# Reshaping a nanobody against a bacterial methyltransferase-family protein

The target is a bacterial methylated-DNA-[protein]-cysteine S-methyltransferase DNA binding domain-containing protein.

Target sequence: MGSVLWYPENNIPMSFYQKVYESVRRIPRGQVASYGQIASLLGSPWAARAVGWALHRLPEKGSDTVPWQRVVNARGMISTACREHSAALQAHLLAQEGVAVARRKDGVQWVDLRKHLWHY

Starting nanobody, numbered sequentially rather than by an antibody scheme: EVQLVESGGRLVRTGGSLRLSCAASGSTSSIAVAGWFRQAPGKEREVVALIMIGQGDMWHADFVKGRFTISRDNAKNTVYLQMNSLKPEDTAVYYCASLDSSVLKSYWGQGTQVTVSS

Computed backbone of the complex, before any changes:
């Protein structure tokens, strides 16, 4: 399968997006990683939010080459910051992988990191 | 190599304003993310604000939201932190950081002291 070409040919910061996507592809099915873990793999643990920005800009909902659903925050919570990558869609995709998504009384959804955290 | 130099830190009164600058030099074409951090005496360094250099996405920590604004001037390879409504709690050394996405390395400046008097 060919890669989806997302970035403009002359935009240097687009190599960061490619590196985020490659790192996220390494997360095994049924496991999750935090944004901070991905940022650490990229040499920059302080840049966890930039990982989120890169995933938000994926060209297609649920791109089958980048398992964005496997990335959660440090507490295992599912973000609602991206309209195209909603918490409901993320929870659905994770459930298809056998990752249980719990719900708090306030509606916030989360993954038990003790069970599902990727130990790369 | 990338070199980062902060400037603009000084003594100001509570309620005052400052603008910090972070000038980048060297091989800057692959810098993807920049940020401002601060460290008060005896405390851990904490993130204040982040900016994506190419796309301009910004984030500000809750403790500065509404008071501080990160920005960039890509033509000058400079990132700014506009600091308004300063409080004594904002007293710290402020550091600039950058991520070079081609070599996956972070670079840090030497820091600039901001002191907010009562």

Every structure and binding outcome here is a computational prediction, not a measurement.

## CDR2 and CDR3 at the target's tryptophans

The first step makes two swaps in the binder, A34M in CDR1 and D57I in CDR2. Under this variant, interaction with the target is predicted to be disfavoured. Asp57 lies against target Trp53 and forms a salt bridge with target Arg57; uncharged isoleucine keeps only the packing. Met34 reaches target Trp6, while binder Val33 loses touch with target Ala50. Either swap could be responsible, and the starting design remains the incumbent, the best so far.

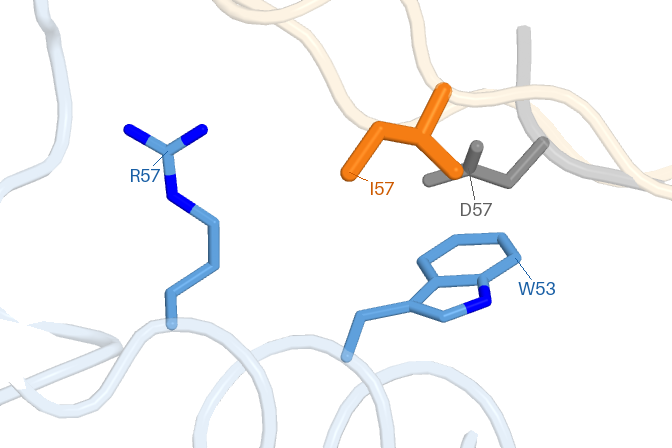
D57I beside target Trp53 and Arg57, with the old side chain gray, the new one orange and target residues blue. Each close-up shows one of several predicted models, with close polar atoms joined by dashes; the description keeps to bonds found in a majority of the models.

Next come D57P and, in CDR3, L99N. Predicted engagement of the target intensifies. Asn99 keeps leucine's contacts with target Phe16, Ser44 and Trp46, and its amide adds hydrogen bonds to target Ser44 and the backbone of target Leu42. Binder Trp108 also settles against target Trp46.

Pro57 stays on target Trp53 without the salt bridge, and binder Gln55 slips off target Arg57, so that arginine appears dispensable. The new hydrogen bonds are a plausible source of the gain, though the swaps are not tested separately. Both carry forward.

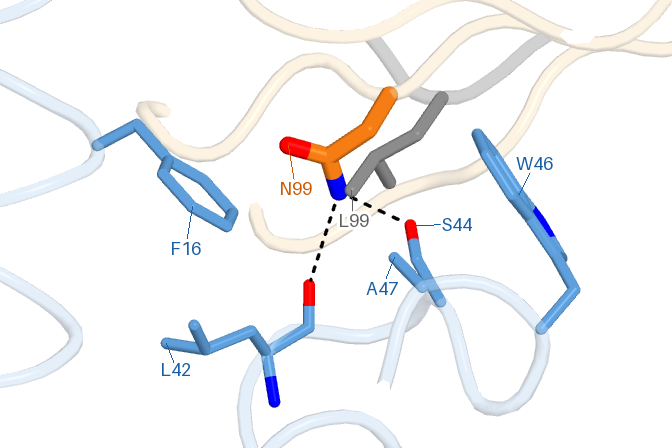
L99N among target Phe16, Leu42, Ser44, Trp46 and Ala47.

For Q55W in CDR2 with S106Y in CDR3, the predicted binding outlook is strongly negative. Little Ser106 hydrogen-bonds to target Ser44, Trp46 and the Gly43 backbone. Tyrosine covers that loop but makes none of those bonds. The binder shifts, and its Asn99 loses both hydrogen bonds too. Trp55 gains contact with target Arg57, but the added packing seems a poor trade for the polar network.

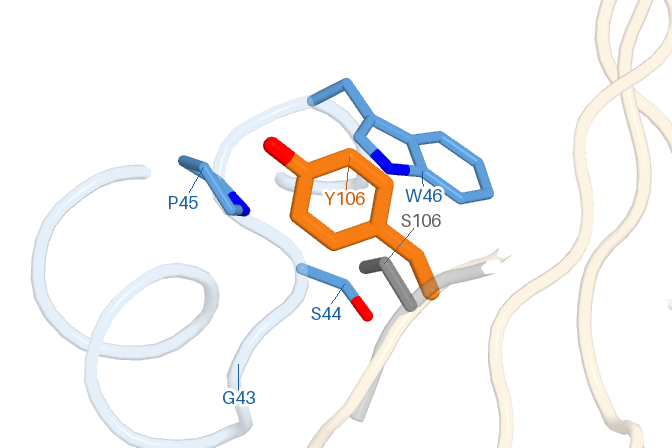
S106Y against target Gly43, Ser44, Pro45 and Trp46.

Checked in silico, L50T in CDR2 with S101L in CDR3 looks like a major downgrade. In the incumbent, Leu50 rests on target Trp46 and Arg49, while Ser101 touches target Phe16 and hydrogen-bonds to target Ser15. The variant cannot be placed reliably, so its contacts are unknown. Threonine's shorter reach or the extra bulk at 101 could be at fault.

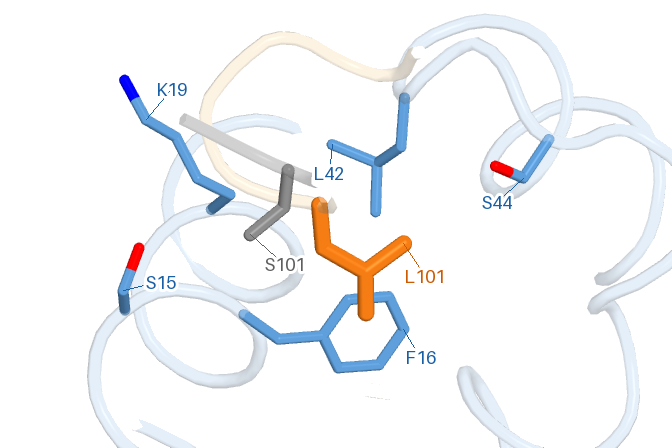
S101L, laid onto the incumbent's pose, near target Ser15, Phe16 and Lys19.

## CDR3 and its neighbours along the target's loop

The next step pairs S98L and L104F, and modelled binding holds about level. Leu98 only grazes the target, as serine did. Phe104 keeps leucine's contact with target Leu42 and adds target Lys19, suggesting room for a larger hydrophobic group. Elsewhere, binder Met52 gains target Pro13 and binder Ser101 loses its hydrogen bond. The incumbent stays.

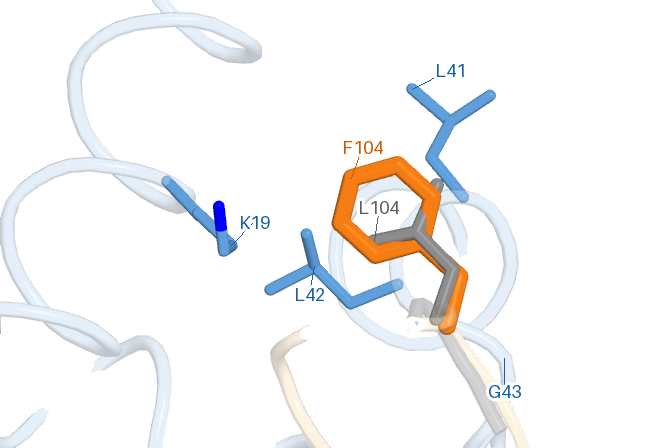
L104F beside target Lys19, Leu41, Leu42 and Gly43.

With N99R and K105H, interaction is expected to be heavily disfavoured. Lys105 only skims target residues 42 to 44, whereas Asn99 makes two hydrogen bonds there. No dependable pose emerges, but a long, charged arginine may be unable to fit where the compact amide sits.

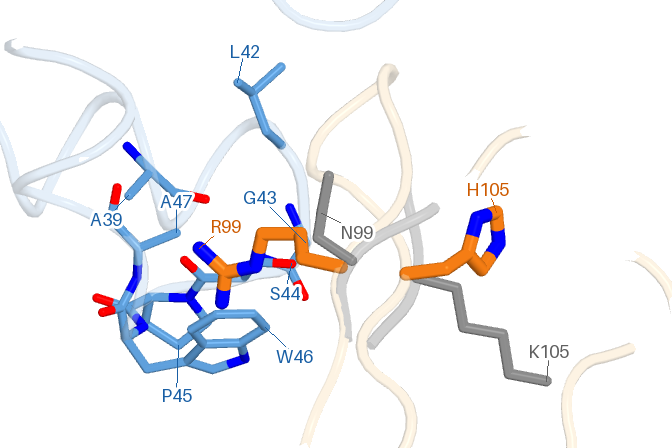
N99R and K105H, laid onto the incumbent's pose, along target Leu42 through Ala47.

A32G in CDR1 arrives with S98A in CDR3, and computed engagement strengthens. Without a methyl group, Gly32 largely lets go of target Phe16. Ala98, like serine, hardly meets target Trp46, and binder Ser101 loses its bond to target Ser15. The contacts do not explain the gain. Both swaps join D57P and L99N in the incumbent.

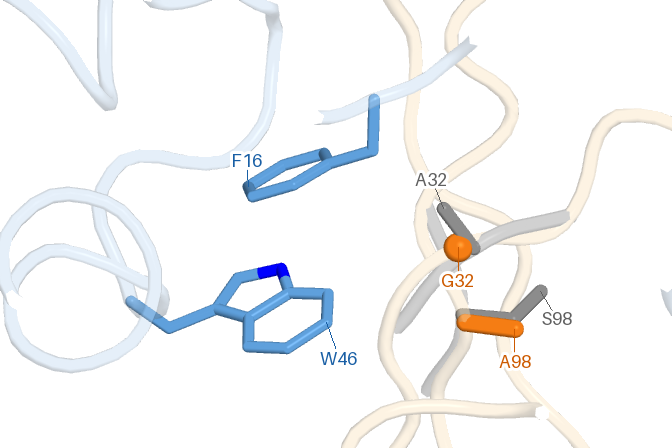
A32G and S98A near target Phe16 and Trp46.

Combining K105H and S106Y gives a sharply negative binding forecast. No trustworthy pose is found. Each swap has now been part of two large setbacks, though neither appears alone. Position 106 has more to lose: a tyrosine hydroxyl probably sits too far out to reproduce serine's hydrogen bonds to the target loop.

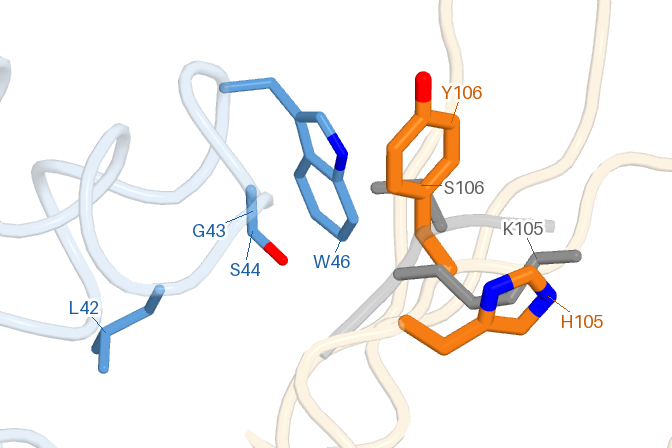
S106Y and K105H with target Leu42, Gly43, Ser44 and Trp46.

In silico, I51W in CDR2 with L104Y looks like a downgrade. Tyr104 preserves leucine's packing against target Lys19 and Leu42 and adds a hydrogen bond to the lysine. Binder position 51 stays at the fringe of target Trp53, yet the pose shifts. Bulky tryptophan may disturb CDR2 from within; in any case, an extra hydrogen bond does not guarantee a better design.

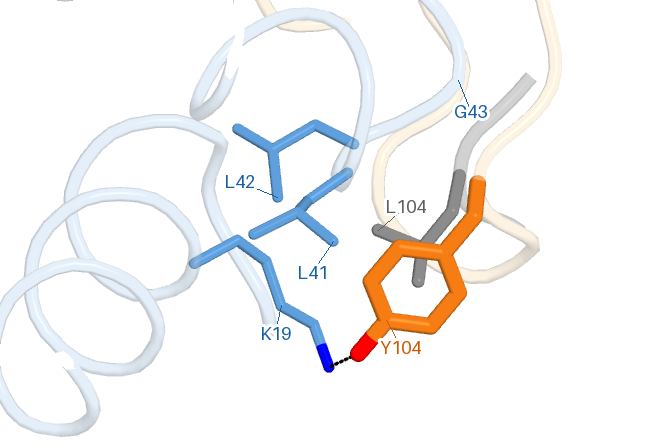
L104Y next to target Lys19, Leu41, Leu42 and Gly43.

## CDR1 and the surface around target Phe16 and Trp46

This step brings V33E and L104T, and predicted binding worsens greatly. Val33 nestles among target Phe16, Trp46 and Ala50, a nonpolar setting where burying a carboxylate should be costly. Threonine at 104 also offers target Leu42 less hydrocarbon than leucine does. Both explanations are inferences, since the variant has no reliable placement.

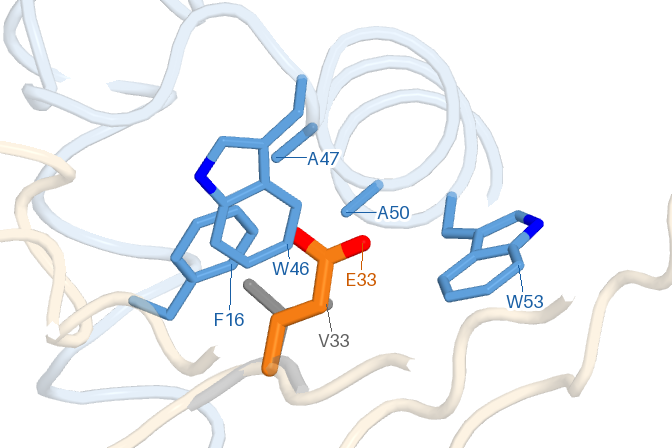
V33E, laid onto the incumbent's pose, among target Phe16, Trp46, Ala50 and Trp53.

Under S29L in CDR1 and I51N, the modelled interaction is disfavoured. Ser29 just brushes target Tyr7, and leucine finds no lasting partner. Asn51 is as marginal to target Trp53 as isoleucine was. The contacts offer no explanation, though two setbacks involving Ile51 suggest it may support the binder's own structure.

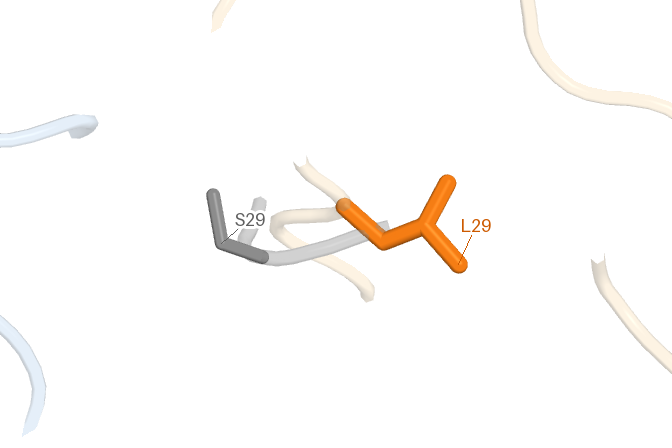
S29L, with the old binder laid onto the new pose and no target residue close enough to draw.

For Q55D with N99W, the computed outlook is much poorer. Binder position 55 trades a faint contact with target Arg57 for faint ones with target Glu9 and Asn10, bringing like charges near each other. Trp99 keeps the backbone bond to target Leu42 and extends its packing to that residue and target Ala47, but loses the bond to target Ser44. Precise polar pairing may matter more here than coverage.

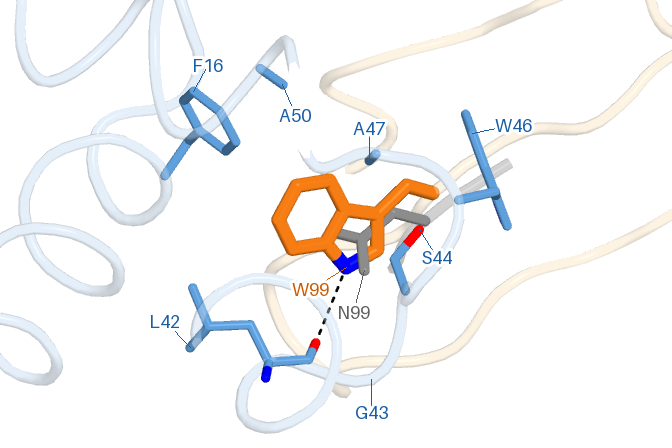
N99W among target Phe16, Leu42, Ser44, Trp46 and Ala47.

Run through prediction, V33Y with N99M looks like a severe downgrade. The binder adopts a different pose. Tyr33 lies against target Ala91 and His92, hydrogen-bonding to the histidine, and Met99 has no stable contact. Tyrosine may be too large for valine's niche, and methionine cannot replace the amide's hydrogen bonds.

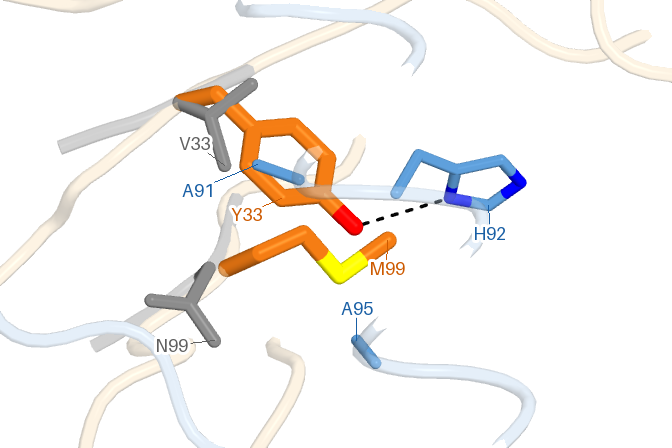
V33Y and N99M, with the old binder laid onto the new pose and target Ala91, His92 and Ala95 drawn.

## The CDR2 and CDR3 sides of the interface

With I53V in CDR2 and L104E, binding is predicted to worsen substantially. Ile53 has no consistent target contact, while Leu104 leans on target Lys19 and Leu42. Glutamate might seem a natural partner for the lysine, but no convincing pose results. Losing hydrophobic cover over Leu42 is a plausible cause, consistent with the earlier threonine variant.

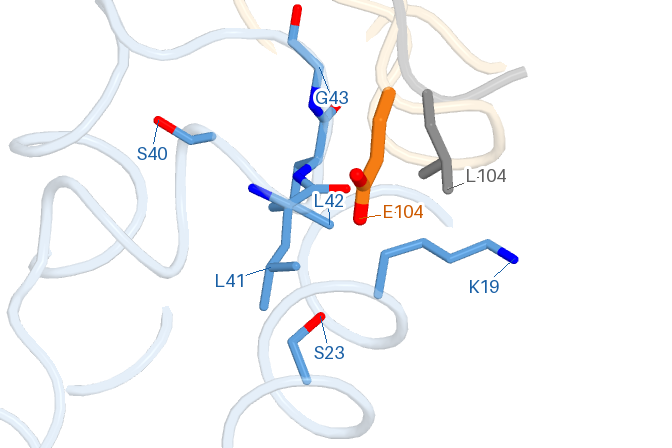
L104E, laid onto the incumbent's pose, near target Lys19, Leu41 and Leu42.

When M52Y accompanies I53V, expected engagement wanes steeply. Flexible Met52 fits among target Phe16, Tyr17 and Trp53, where a rigid ring may struggle. The variant's placement is too uncertain to confirm this, and I53V, shared with the previous step, cannot be cleared.

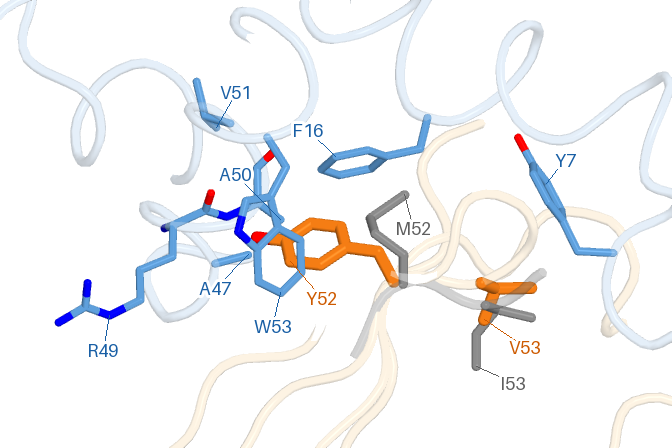
M52Y and I53V, laid onto the incumbent's pose, near target Tyr7, Phe16, Ala50 and Trp53.

Under S29D and N99L, interaction is predicted to be strongly disfavoured. Binder position 29 remains peripheral, grazing target Trp6 instead of Tyr7. The restored Leu99 still touches target Phe16, Ser44 and Trp46, but both hydrogen bonds vanish and the pose shifts. This supports the case for asparagine, although Asp29 may contribute to the loss.

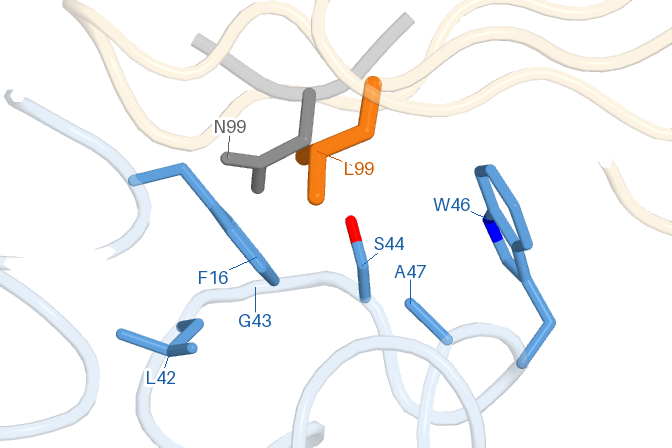
N99L beside target Phe16, Leu42, Ser44 and Trp46.

## The whole interface

The best design overall carries A32G, D57P, S98A and L99N. It has a confidently modelled interface and is predicted to bind better than the start.

Final sequence: EVQLVESGGRLVRTGGSLRLSCAASGSTSSIGVAGWFRQAPGKEREVVALIMIGQGPMWHADFVKGRFTISRDNAKNTVYLQMNSLKPEDTAVYYCAANDSSVLKSYWGQGTQVTVSS

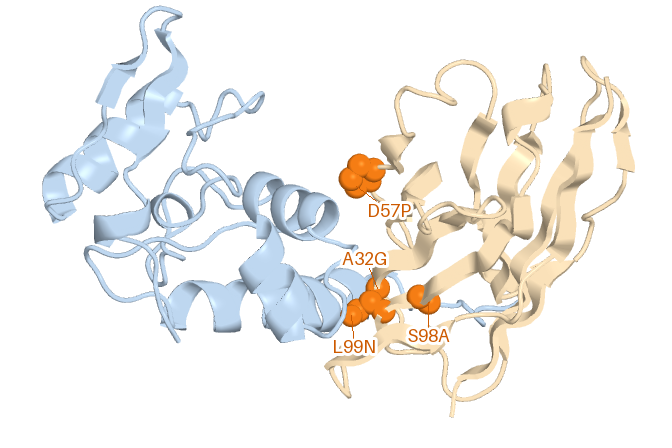
The final complex, with the target pale blue, the binder pale orange and side chains that differ from the start as orange spheres.

The predictions favour a binder that covers the target's aromatic residues with well-fitting, mostly nonpolar side chains. Binder Val33, Phe37, Leu50, Ala97 and Trp108 surround target Trp46, while binder Met52, Pro57 and Trp59 cover target Trp53. A salt bridge from position 57 appears unnecessary.

At the target's stretch from Leu42 to Trp46, they favour compact hydrogen-bonding side chains, asparagine at binder position 99 and serine at 106, flanked by hydrophobic leucine or phenylalanine at 104. Glycine at 32 and alanine at 98 help as a pair, for unclear reasons.

Because the swaps all come in pairs, the warnings are inferences too. The predictions argue against charge or bulk at binder position 33, rings at 52 and 106, replacing Asn99 or Ile51, and short polar or acidic residues at 104.